Client: What is the target?

Consultant: It is the probable chemoreceptor glutamine deamidase CheD, or possibly one domain of it.

Client: And the site?

Consultant: A largely hydrophobic surface of strands and loops, with polar and charged residues at its edges.

Client: These are my starting sequences.

Target: MSARRLILNVGDWYLGREYDFIETLLGSCVAVTFWHPQARLGGMCHYLLPRRPKEHSGQLADTRYGDETLQLMLKRIKALGFHWPDFEIGLYGGGRIFPAEPATESIGRQNTQFALDYFKQLKLGIARKDINGKGYRYIRLNVYKGTIDMLRDKKLLGSSHAAAKESEQ

Minibinder, 83 residues: MRDEERRRAIIRARLIGQFAELARAHLEQLPEPQRRRVERRAGGGHRDLIEEFREAFPEGDELAASVLRDLDAVDRALDRLAR

A model of the two together, with the target as the first chain:
């Protein structure tokens, strides 16, 4: 039986039941997942940065930014007649990927801290999280079960085979 | 063995592409005369975006240079694996 898969890239989002799996690759970006246990409705967004640097004069949302995509997702949930606290919210990503990135000031940490603060301000709980640290995550949300499968690599890019050869000298 | 090595190279390429999108977002913050010029030069390719970012944001030069070296390594690996 063929499963229907949706792969999200930077700035993409989805909320619905038309796919069996929703998947994304996360470097320093963050995915936020939404799952309704009774309705079996699943959602995911994938944002690049927390906010635009300046207040934007444009009227269209830019879903590469966390504040804009989260507002859109929550508005969509309400428009469908659902209540935000009924969703299980998950938070994933924000890894440090490249060796030259500062560990304490990484884009990944900025992205995850933004989401933690965002949901705290709204008094919405985060049921599951796997954030920060070294390396990338590839995640898959099972829309029917509400579970997350994850492939995790905890290494910085460019540190694998070449580093091993140098240490053997 | 070749399949896993190819998969790892593809993932690295996608992660570098996400960095290029970060570079694009920063380049879009430049003042209009400079931003338009940079957008015309970047061509939409990942390497071009990262190189423009490196030129426009000196504080990110070391990071961008490191990413470009990794891009070179990934490109060589994918070319080798396609033979």
């Amino acid at each position: 039986m063929s499963a229907r898969r949706l792969i999200l890239n930077v700035g993409d989002w989805y909320l619905g039941r038309e796919y069996d799996f929703i998947e994304t690759l996360l470097g320093s970006c963050v995915a936020v997942t939404f799952w309704h246990p009774q309705a079996r409705l699943g959602g995911m967004c994938h944002y690049l940065l927390p906010r635009r640097p300046k207040e934007h004069s444009g009227q269209l949302a830019d879903t590469r930014y966390g504040d804009e995509t989260l507002q859109l997702m929550l508005k969509r949930i309400k428009a469908l007649g659902f209540h935000w606290p009924d969703f299980e919210i998950g938070l994933y990503g924000g890894g440090r990927i490249f060796p030259a990135e500062p560990a304490t000031e990484s884009i990944g940490r900025q992205n995850t801290q933004f989401a933690l603060d965002y949901f705290k301000q709204l008094k919405l709980g985060i049921a599951r999280k796997d954030i920060n640290g070294k390396g990338y995550r590839y995640i898959r949300l099972n829309v029917y079960k509400g579970t997350i499968d994850m492939l995790r690599d905890k290494k910085l890019l460019g540190s694998s085979h070449a580093a091993a050869k140098e240490s053997e000298q | 063995m070749r399949d896993e090595e190819r998969r790892r190279a593809i993932i690295r390429a996608r992660l570098i592409g996400q960095f290029a999108e970060l570079a694009r977002a920063h380049l879009e913050q430049l003042p209009e005369p400079q931003r338009r010029r940079v957008e015309r030069r970047a061509g939409g390719g990942h390497r071009d975006l990262i190189e423009e970012f490196r030129e426009a944001f000196p504080e990110g030069d070391e990071l961008a240079a490191s990413v470009l070296r990794d891009l070179d390594a990934v490109d060589r690996a994918l070319d080798r694996l396609a033979r």

How does the binder sit?

Consultant: Its first helix runs across the site, and its fourth lies beside the target's loop containing Phe98. All structures here, and all effects on binding, come from computation rather than experiment. Each mutant of the binder is compared with the parent sequence, meaning the best design so far.

Client: What happens with I11R, L15F, L22M and E62Q?

Consultant: In the first helix, Ile11 and Leu15 rest on the target's Leu25 and Tyr136, with Leu15 also reaching Leu157. The binder's Leu22 meets the target's Leu48, Leu49 and Ile107, while its Glu62 grazes Ala100. Predicted affinity is far lower, and no reliable pose emerges. Adding charge and reshaping hydrophobic contacts together may spoil the fit.

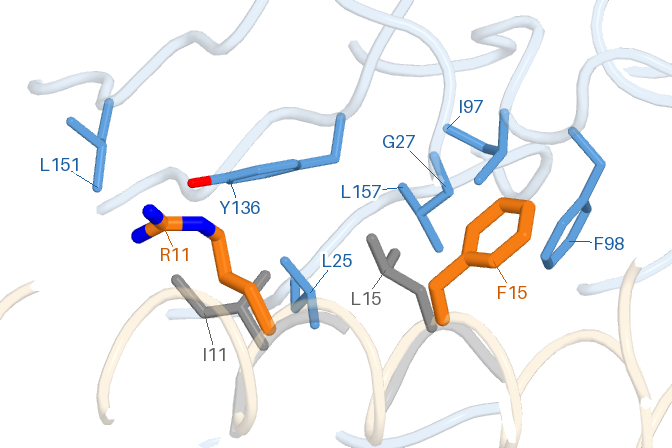
L15F and I11R overlaid on the parent's pose near target Leu25 and Tyr136, with old side chains gray, new ones orange and target residues blue. Dashes in these pictures mark polar contacts in a single prediction; the text counts only contacts that most of the models share.

Client: How about Q29E and E62K?

Consultant: Gln29 lies against the target's Pro53, and Glu62, in the fourth helix, skims its Ala100. The pair is predicted to be tolerated, with essentially no change. Both contacts persist, suggesting that these edge positions have some freedom in charge. The parent sequence stays.

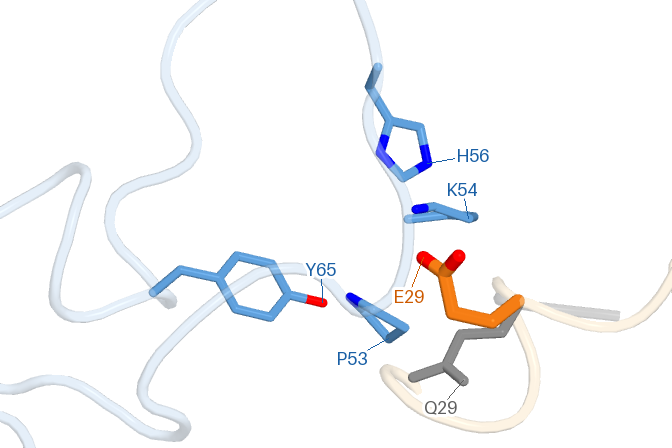
Q29E beside target Pro53, Lys54, His56 and Tyr65.

Client: And I16K with D70E?

Consultant: Ile16 packs against the target's Phe98, while Asp70, in the fourth helix, brushes Phe98, Leu157 and Gly158. This is predicted to be severely damaging, leaving the binder's placement uncertain. Lysine may be a poor partner for that aromatic ring, though the longer glutamate could contribute.

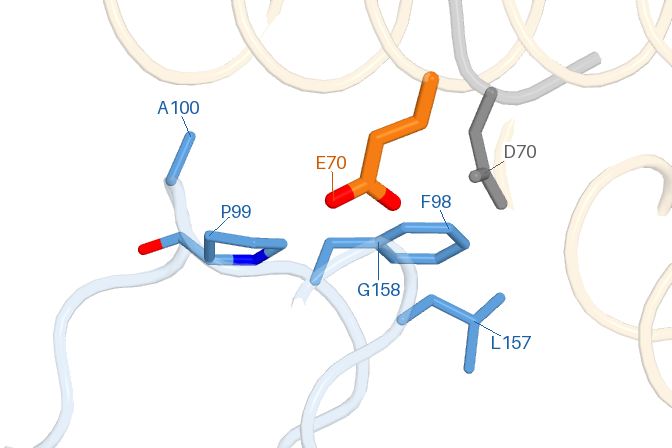
D70E on the parent's pose, near target Phe98, Leu157 and Gly158.

Client: What about F19L, E21W, A25E and D70K?

Consultant: Phe19 contacts the target's Phe98, and Glu21 its Leu48. The binder's Ala25 sits lightly against target Leu48, Leu49, Arg64 and Tyr65, and Asp70 has the faint contacts just described. By the model, this mutant is much less likely to bind, and it has no dependable pose. Losing an aromatic partner for Phe98 or crowding Leu48 could explain that.

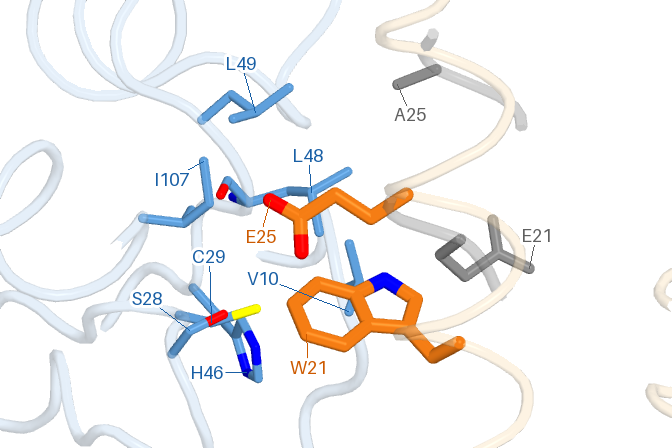
A25E and E21W on the parent's pose, near target His46, Leu48 and Leu49.

Client: Suppose I make L15K, F19R, A25L and Q29T.

Consultant: Leu15 and Phe19 cover the target's Leu25, Tyr136, Leu157 and Phe98. Further along, Ala25 grazes the area around target Leu48, and Gln29 touches Pro53. These mutations are predicted to diminish binding sharply. No convincing complex forms, plausibly because burying positive charges on a hydrophobic surface is costly.

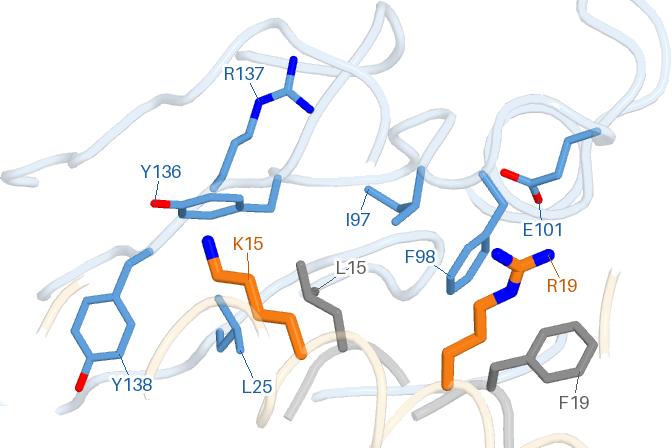
L15K and F19R on the parent's pose, near target Leu25, Phe98 and Tyr136.

Client: What do R14M and E28M do?

Consultant: Arg14 leans on the target's Leu25, and Glu28 forms a salt bridge with its Arg64. Predicted affinity is lower. Met14 keeps the Leu25 contact, but Met28 only brushes target His56. The binder's Glu21 takes over the bridge, and its Ala25 settles against target Tyr65. Those gains apparently fail to replace the original charge pair, although Arg14 may matter too.

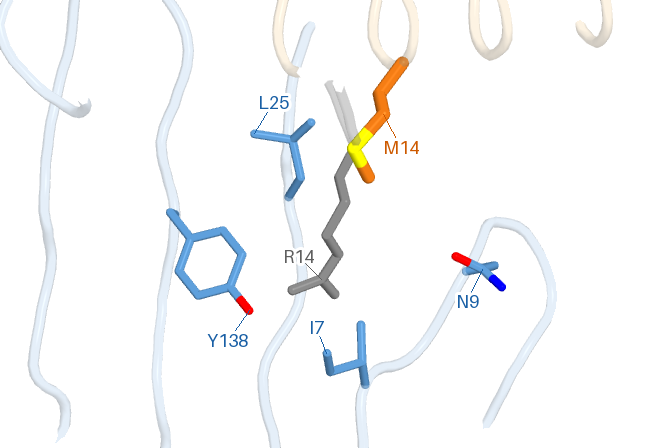
R14M near target Ile7, Asn9, Leu25 and Tyr138.

Client: How do R12Q and A73R fare?

Consultant: Arg12 packs against the target's Leu157, while Ala73, in the fourth helix, has no lasting contact. Together they are predicted to boost binding. Gln12 retains Leu157, and Arg73 just reaches target Leu157 and Gly158. The binder's Ile16 also picks up Leu157 as Leu15 lets go. Repacking around that leucine may be the benefit, though neither mutation can be credited alone. Both enter the parent sequence.

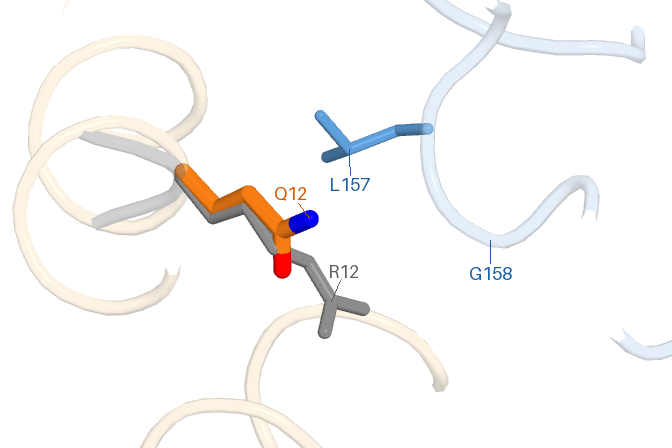
R12Q beside target Leu157 and Gly158.

Client: What of Q29R and R73Y?

Consultant: In this parent, Gln29 packs against the target's Pro53 and His56 and hydrogen-bonds to His56 and Tyr65. Arg73 skims target Leu157 and Gly158. The model makes binding far less likely, with no trustworthy pose. Arginine may be too long or too positive for position 29, where the glutamine-sized glutamate is accommodated, but Tyr73 could also be responsible.

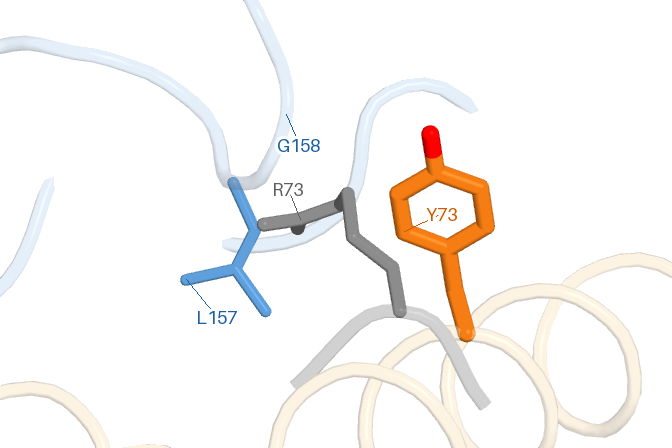
R73Y on the parent's pose, beside target Leu157 and Gly158.

Client: And Q18N, R24M, E28Q and E62A?

Consultant: Gln18 rests on the target's Val10 and hydrogen-bonds to the backbone of Leu25 and Gly27. Glu28 pairs with target Arg64, despite the like-charged Asp62 nearby. The binder's Arg24 and Glu62 only graze Arg64 and Ala100, respectively. The set is predicted to be highly damaging, and the pose is unresolved. Asparagine may be too short for those backbone bonds, and Gln28 cannot form a salt bridge.

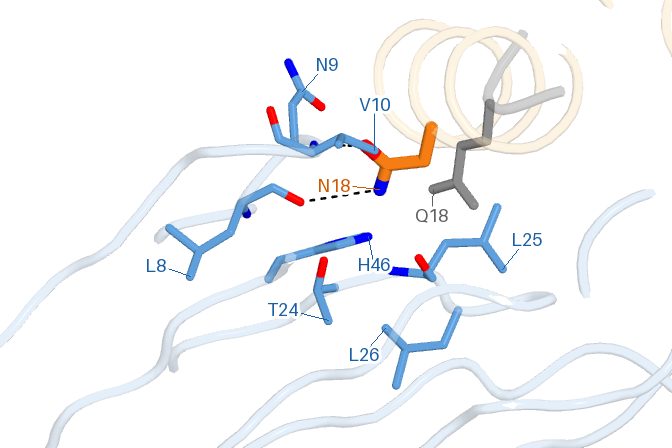
Q18N near target Val10, Leu25 and Leu26.

Client: What happens with L22V, D48G, G60Y and V67A?

Consultant: Leu22 touches the target's Leu48, Leu49 and Ile107, and Val67 its Phe98. The binder's Asp48, in the third helix, and Gly60, in a loop, make no sustained contact. Predicted affinity is higher. Val22 keeps only Leu48, Ala67 still meets Phe98, Tyr60 brushes target Ile107, and Gly48 stays off the interface. The binder's Leu15 and Leu63 lose contact with target Ile97 and Ala100, respectively. Smaller side chains might ease the fit, but the contacts offer no clear explanation. All four join the parent sequence.

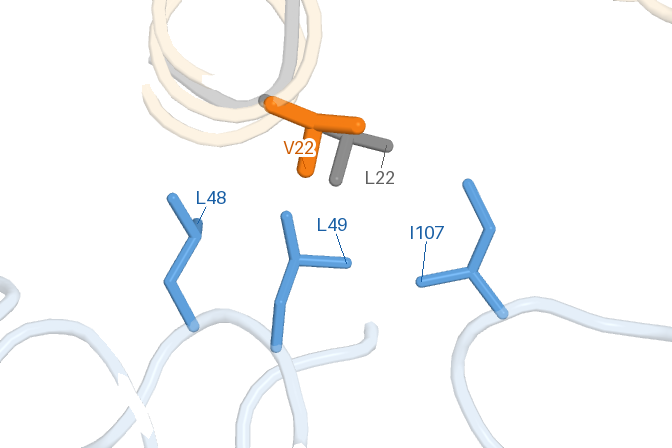
L22V near target Leu48, Leu49 and Ile107.

Client: How about E4R and H26F?

Consultant: Glu4 has no regular target partner, while His26 lies against the target's Leu49. Predicted affinity is about unchanged. Arg4 remains uninvolved, and Phe26 keeps Leu49, suggesting that either ring serves. The binder's Asp70 gains contact with target Phe98, and its Glu28 no longer crowds Asp62, without a net benefit. Neither mutation is kept.

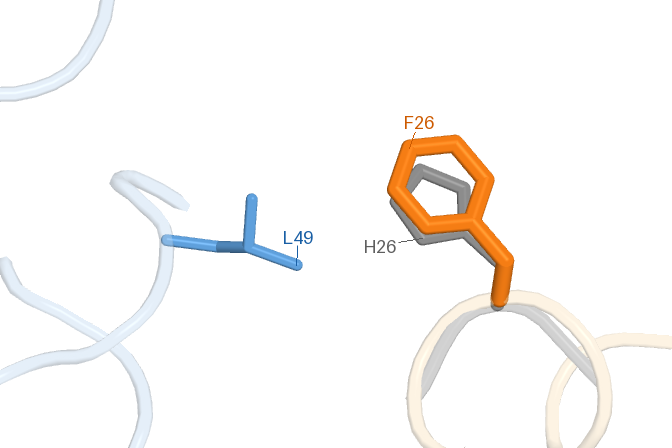
H26F beside target Leu49.

Client: And H46S with D70A?

Consultant: The binder's His46, in the third helix, makes no steady contact, and Asp70 now packs against the target's Leu157. These are predicted to be tolerated, with no real gain. Ser46 stays clear, Ala70 touches target Phe98 and Leu157, and the binder's Glu28 again moves away from target Asp62. The charge at position 70 seems dispensable. The parent sequence is retained.

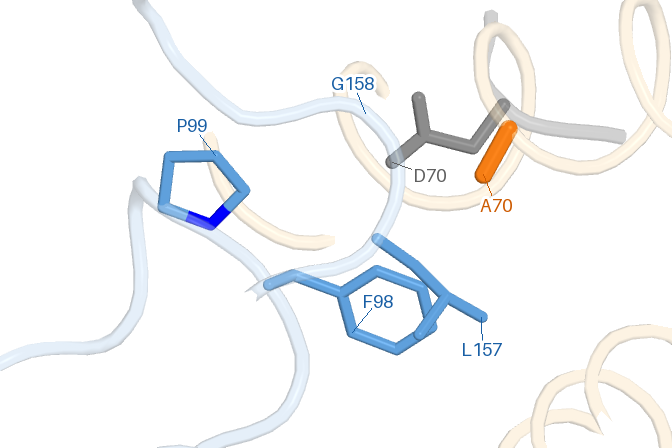
D70A near target Phe98 and Leu157.

Client: What do L15G and D70P do?

Consultant: Leu15 sits on the target's Leu25 and Tyr136, and Asp70 on its Leu157. The pair is predicted to diminish binding greatly, and the pose shifts. Gly15 merely skims target Ile97, Phe98 and Tyr136, while Pro70 has no stable contact. The binder's Gln12 and Ile16 lose Leu157 and its His26 loses Leu49, though Ile11 finds target Leu156 and Gln29 finds Lys54. Glycine removes hydrophobic bulk, and both substitutions probably weaken their helices.

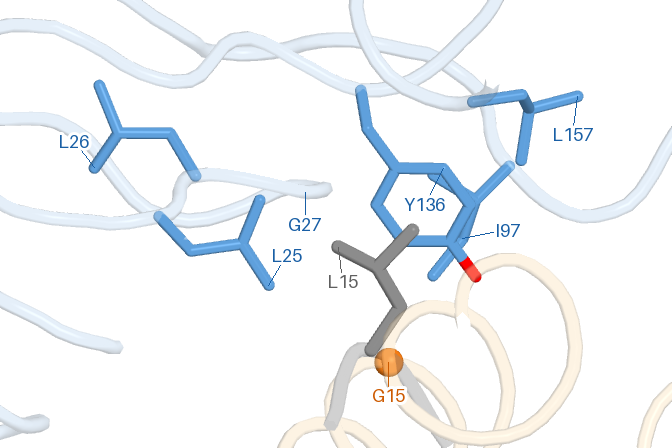
L15G near target Leu25, Ile97 and Tyr136.

Client: What about L15Y, R24Q, A25Y and L63V?

Consultant: Leu15 has those same partners, and Leu63, in the fourth helix, meets the target's Phe98 and Glu101. The binder's Arg24 and Ala25 lightly touch target Arg64, with Ala25 also near Leu48, Leu49 and Tyr65. Predicted affinity is much lower, with no well-defined pose. The tyrosines may be too bulky, and valine may cover Phe98 less well.

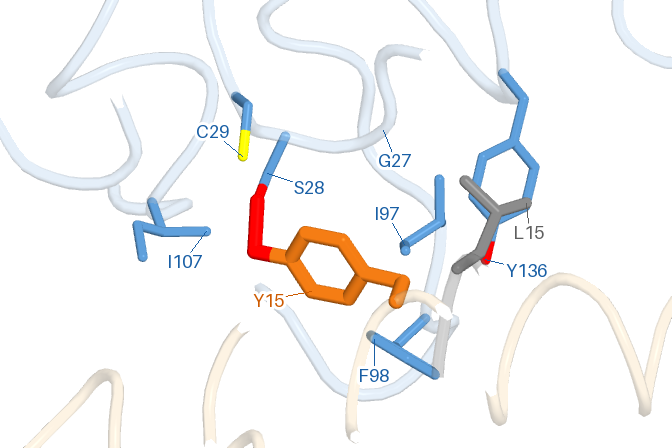
L15Y on the parent's pose, near target Ile97, Phe98 and Tyr136.

Client: Suppose I make I11V and Q18V.

Consultant: Ile11 contacts the target's Leu25 and Tyr136, while Gln18 rests on its Val10 and bonds to the Leu25 and Gly27 backbone. This mutant is far less likely to bind, by the model, and docks differently. Val18 takes over Leu25 and Tyr136, and Val11 moves to target Leu156, Leu157, Ala162 and Ala163. Valine's side chain cannot hydrogen-bond, so the helix may lose what holds it in register.

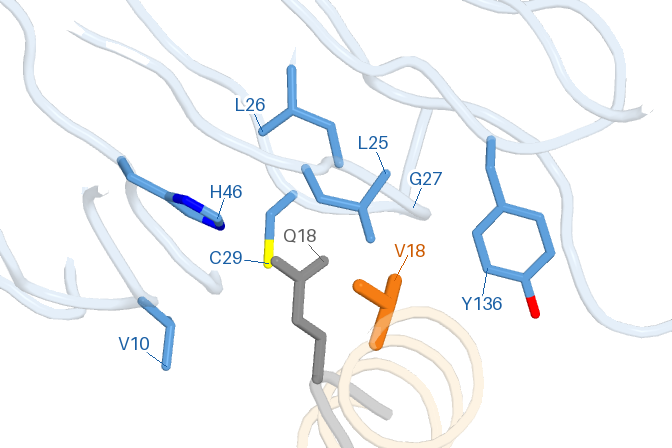
Q18V near target Val10, Leu25, Gly27 and Tyr136.

Client: And R14A, Q18E, F19M and A67H?

Consultant: Arg14 leans on the target's Leu25, Gln18 makes its backbone bonds, and Phe19 and Ala67 both touch target Phe98. The combination is predicted to be very damaging. Ala14 scarcely reaches Leu25, and Met19 has no consistent contact, although His67 keeps Phe98 and Leu15 regains target Ile97. Glu18 bonds to target Gly27 and Ser28 and packs against Gly27 and Cys29, giving up Leu25 and Val10. Lost packing and altered hydrogen bonding probably outweigh the new contacts.

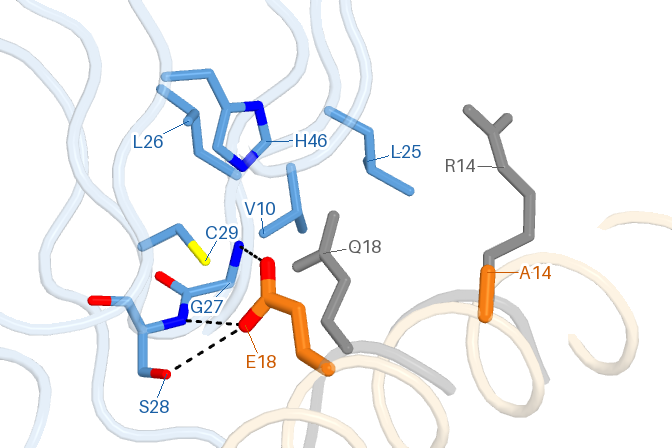
Q18E and R14A near target Val10, Leu25, Gly27, Ser28 and Cys29.

Client: Which design comes out best?

Consultant: The one carrying R12Q, L22V, D48G, G60Y, V67A and A73R. Its predicted affinity is higher than the starting design's, and its interface is modelled with confidence.

Final sequence: MRDEERRRAIIQARLIGQFAEVARAHLEQLPEPQRRRVERRAGGGHRGLIEEFREAFPEYDELAASALRDLDRVDRALDRLAR

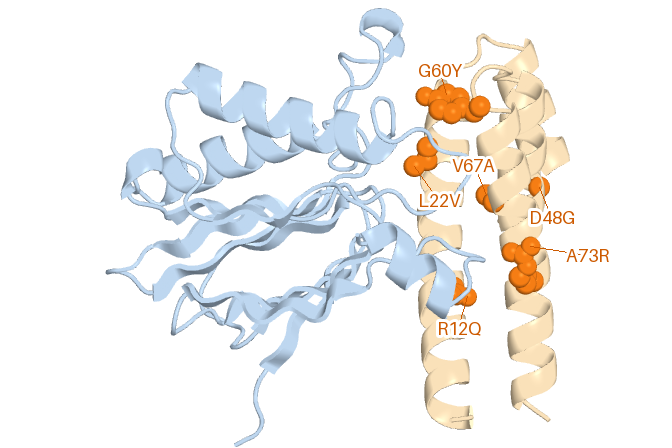
The whole final complex, with the target pale blue, the binder pale orange and side chains differing from the start shown as orange spheres.

Client: So what does this target want from a binder?

Consultant: Every mutant combines mutations, so preferences at single positions are inferences. The predictions favor a first helix with aliphatic Ile11 and Leu15 on the target's Leu25 and Tyr136, Arg14 alongside Leu25, and Gln18's amide bonding to the Leu25 and Gly27 backbone. They favor enclosing target Phe98 with hydrophobic Ile16, Phe19 and Leu63, plus a small residue at 67. Target Leu157 is covered by the binder's Gln12, Ile16 and either aspartate or alanine at 70.

Further along the first helix, they favor Glu21 and a modest hydrophobic residue at 22 against target Leu48, a ring at 26 against Leu49, acidic Glu28 opposite Arg64, and glutamine or glutamate at 29 beside Pro53. Binder positions 4, 46 and 62 look permissive. The predictions argue against positive charge at 11, 15, 16 or 19, larger side chains at 15 or 25, replacing Gln18 or Phe19, and helix breakers at 15 or 70.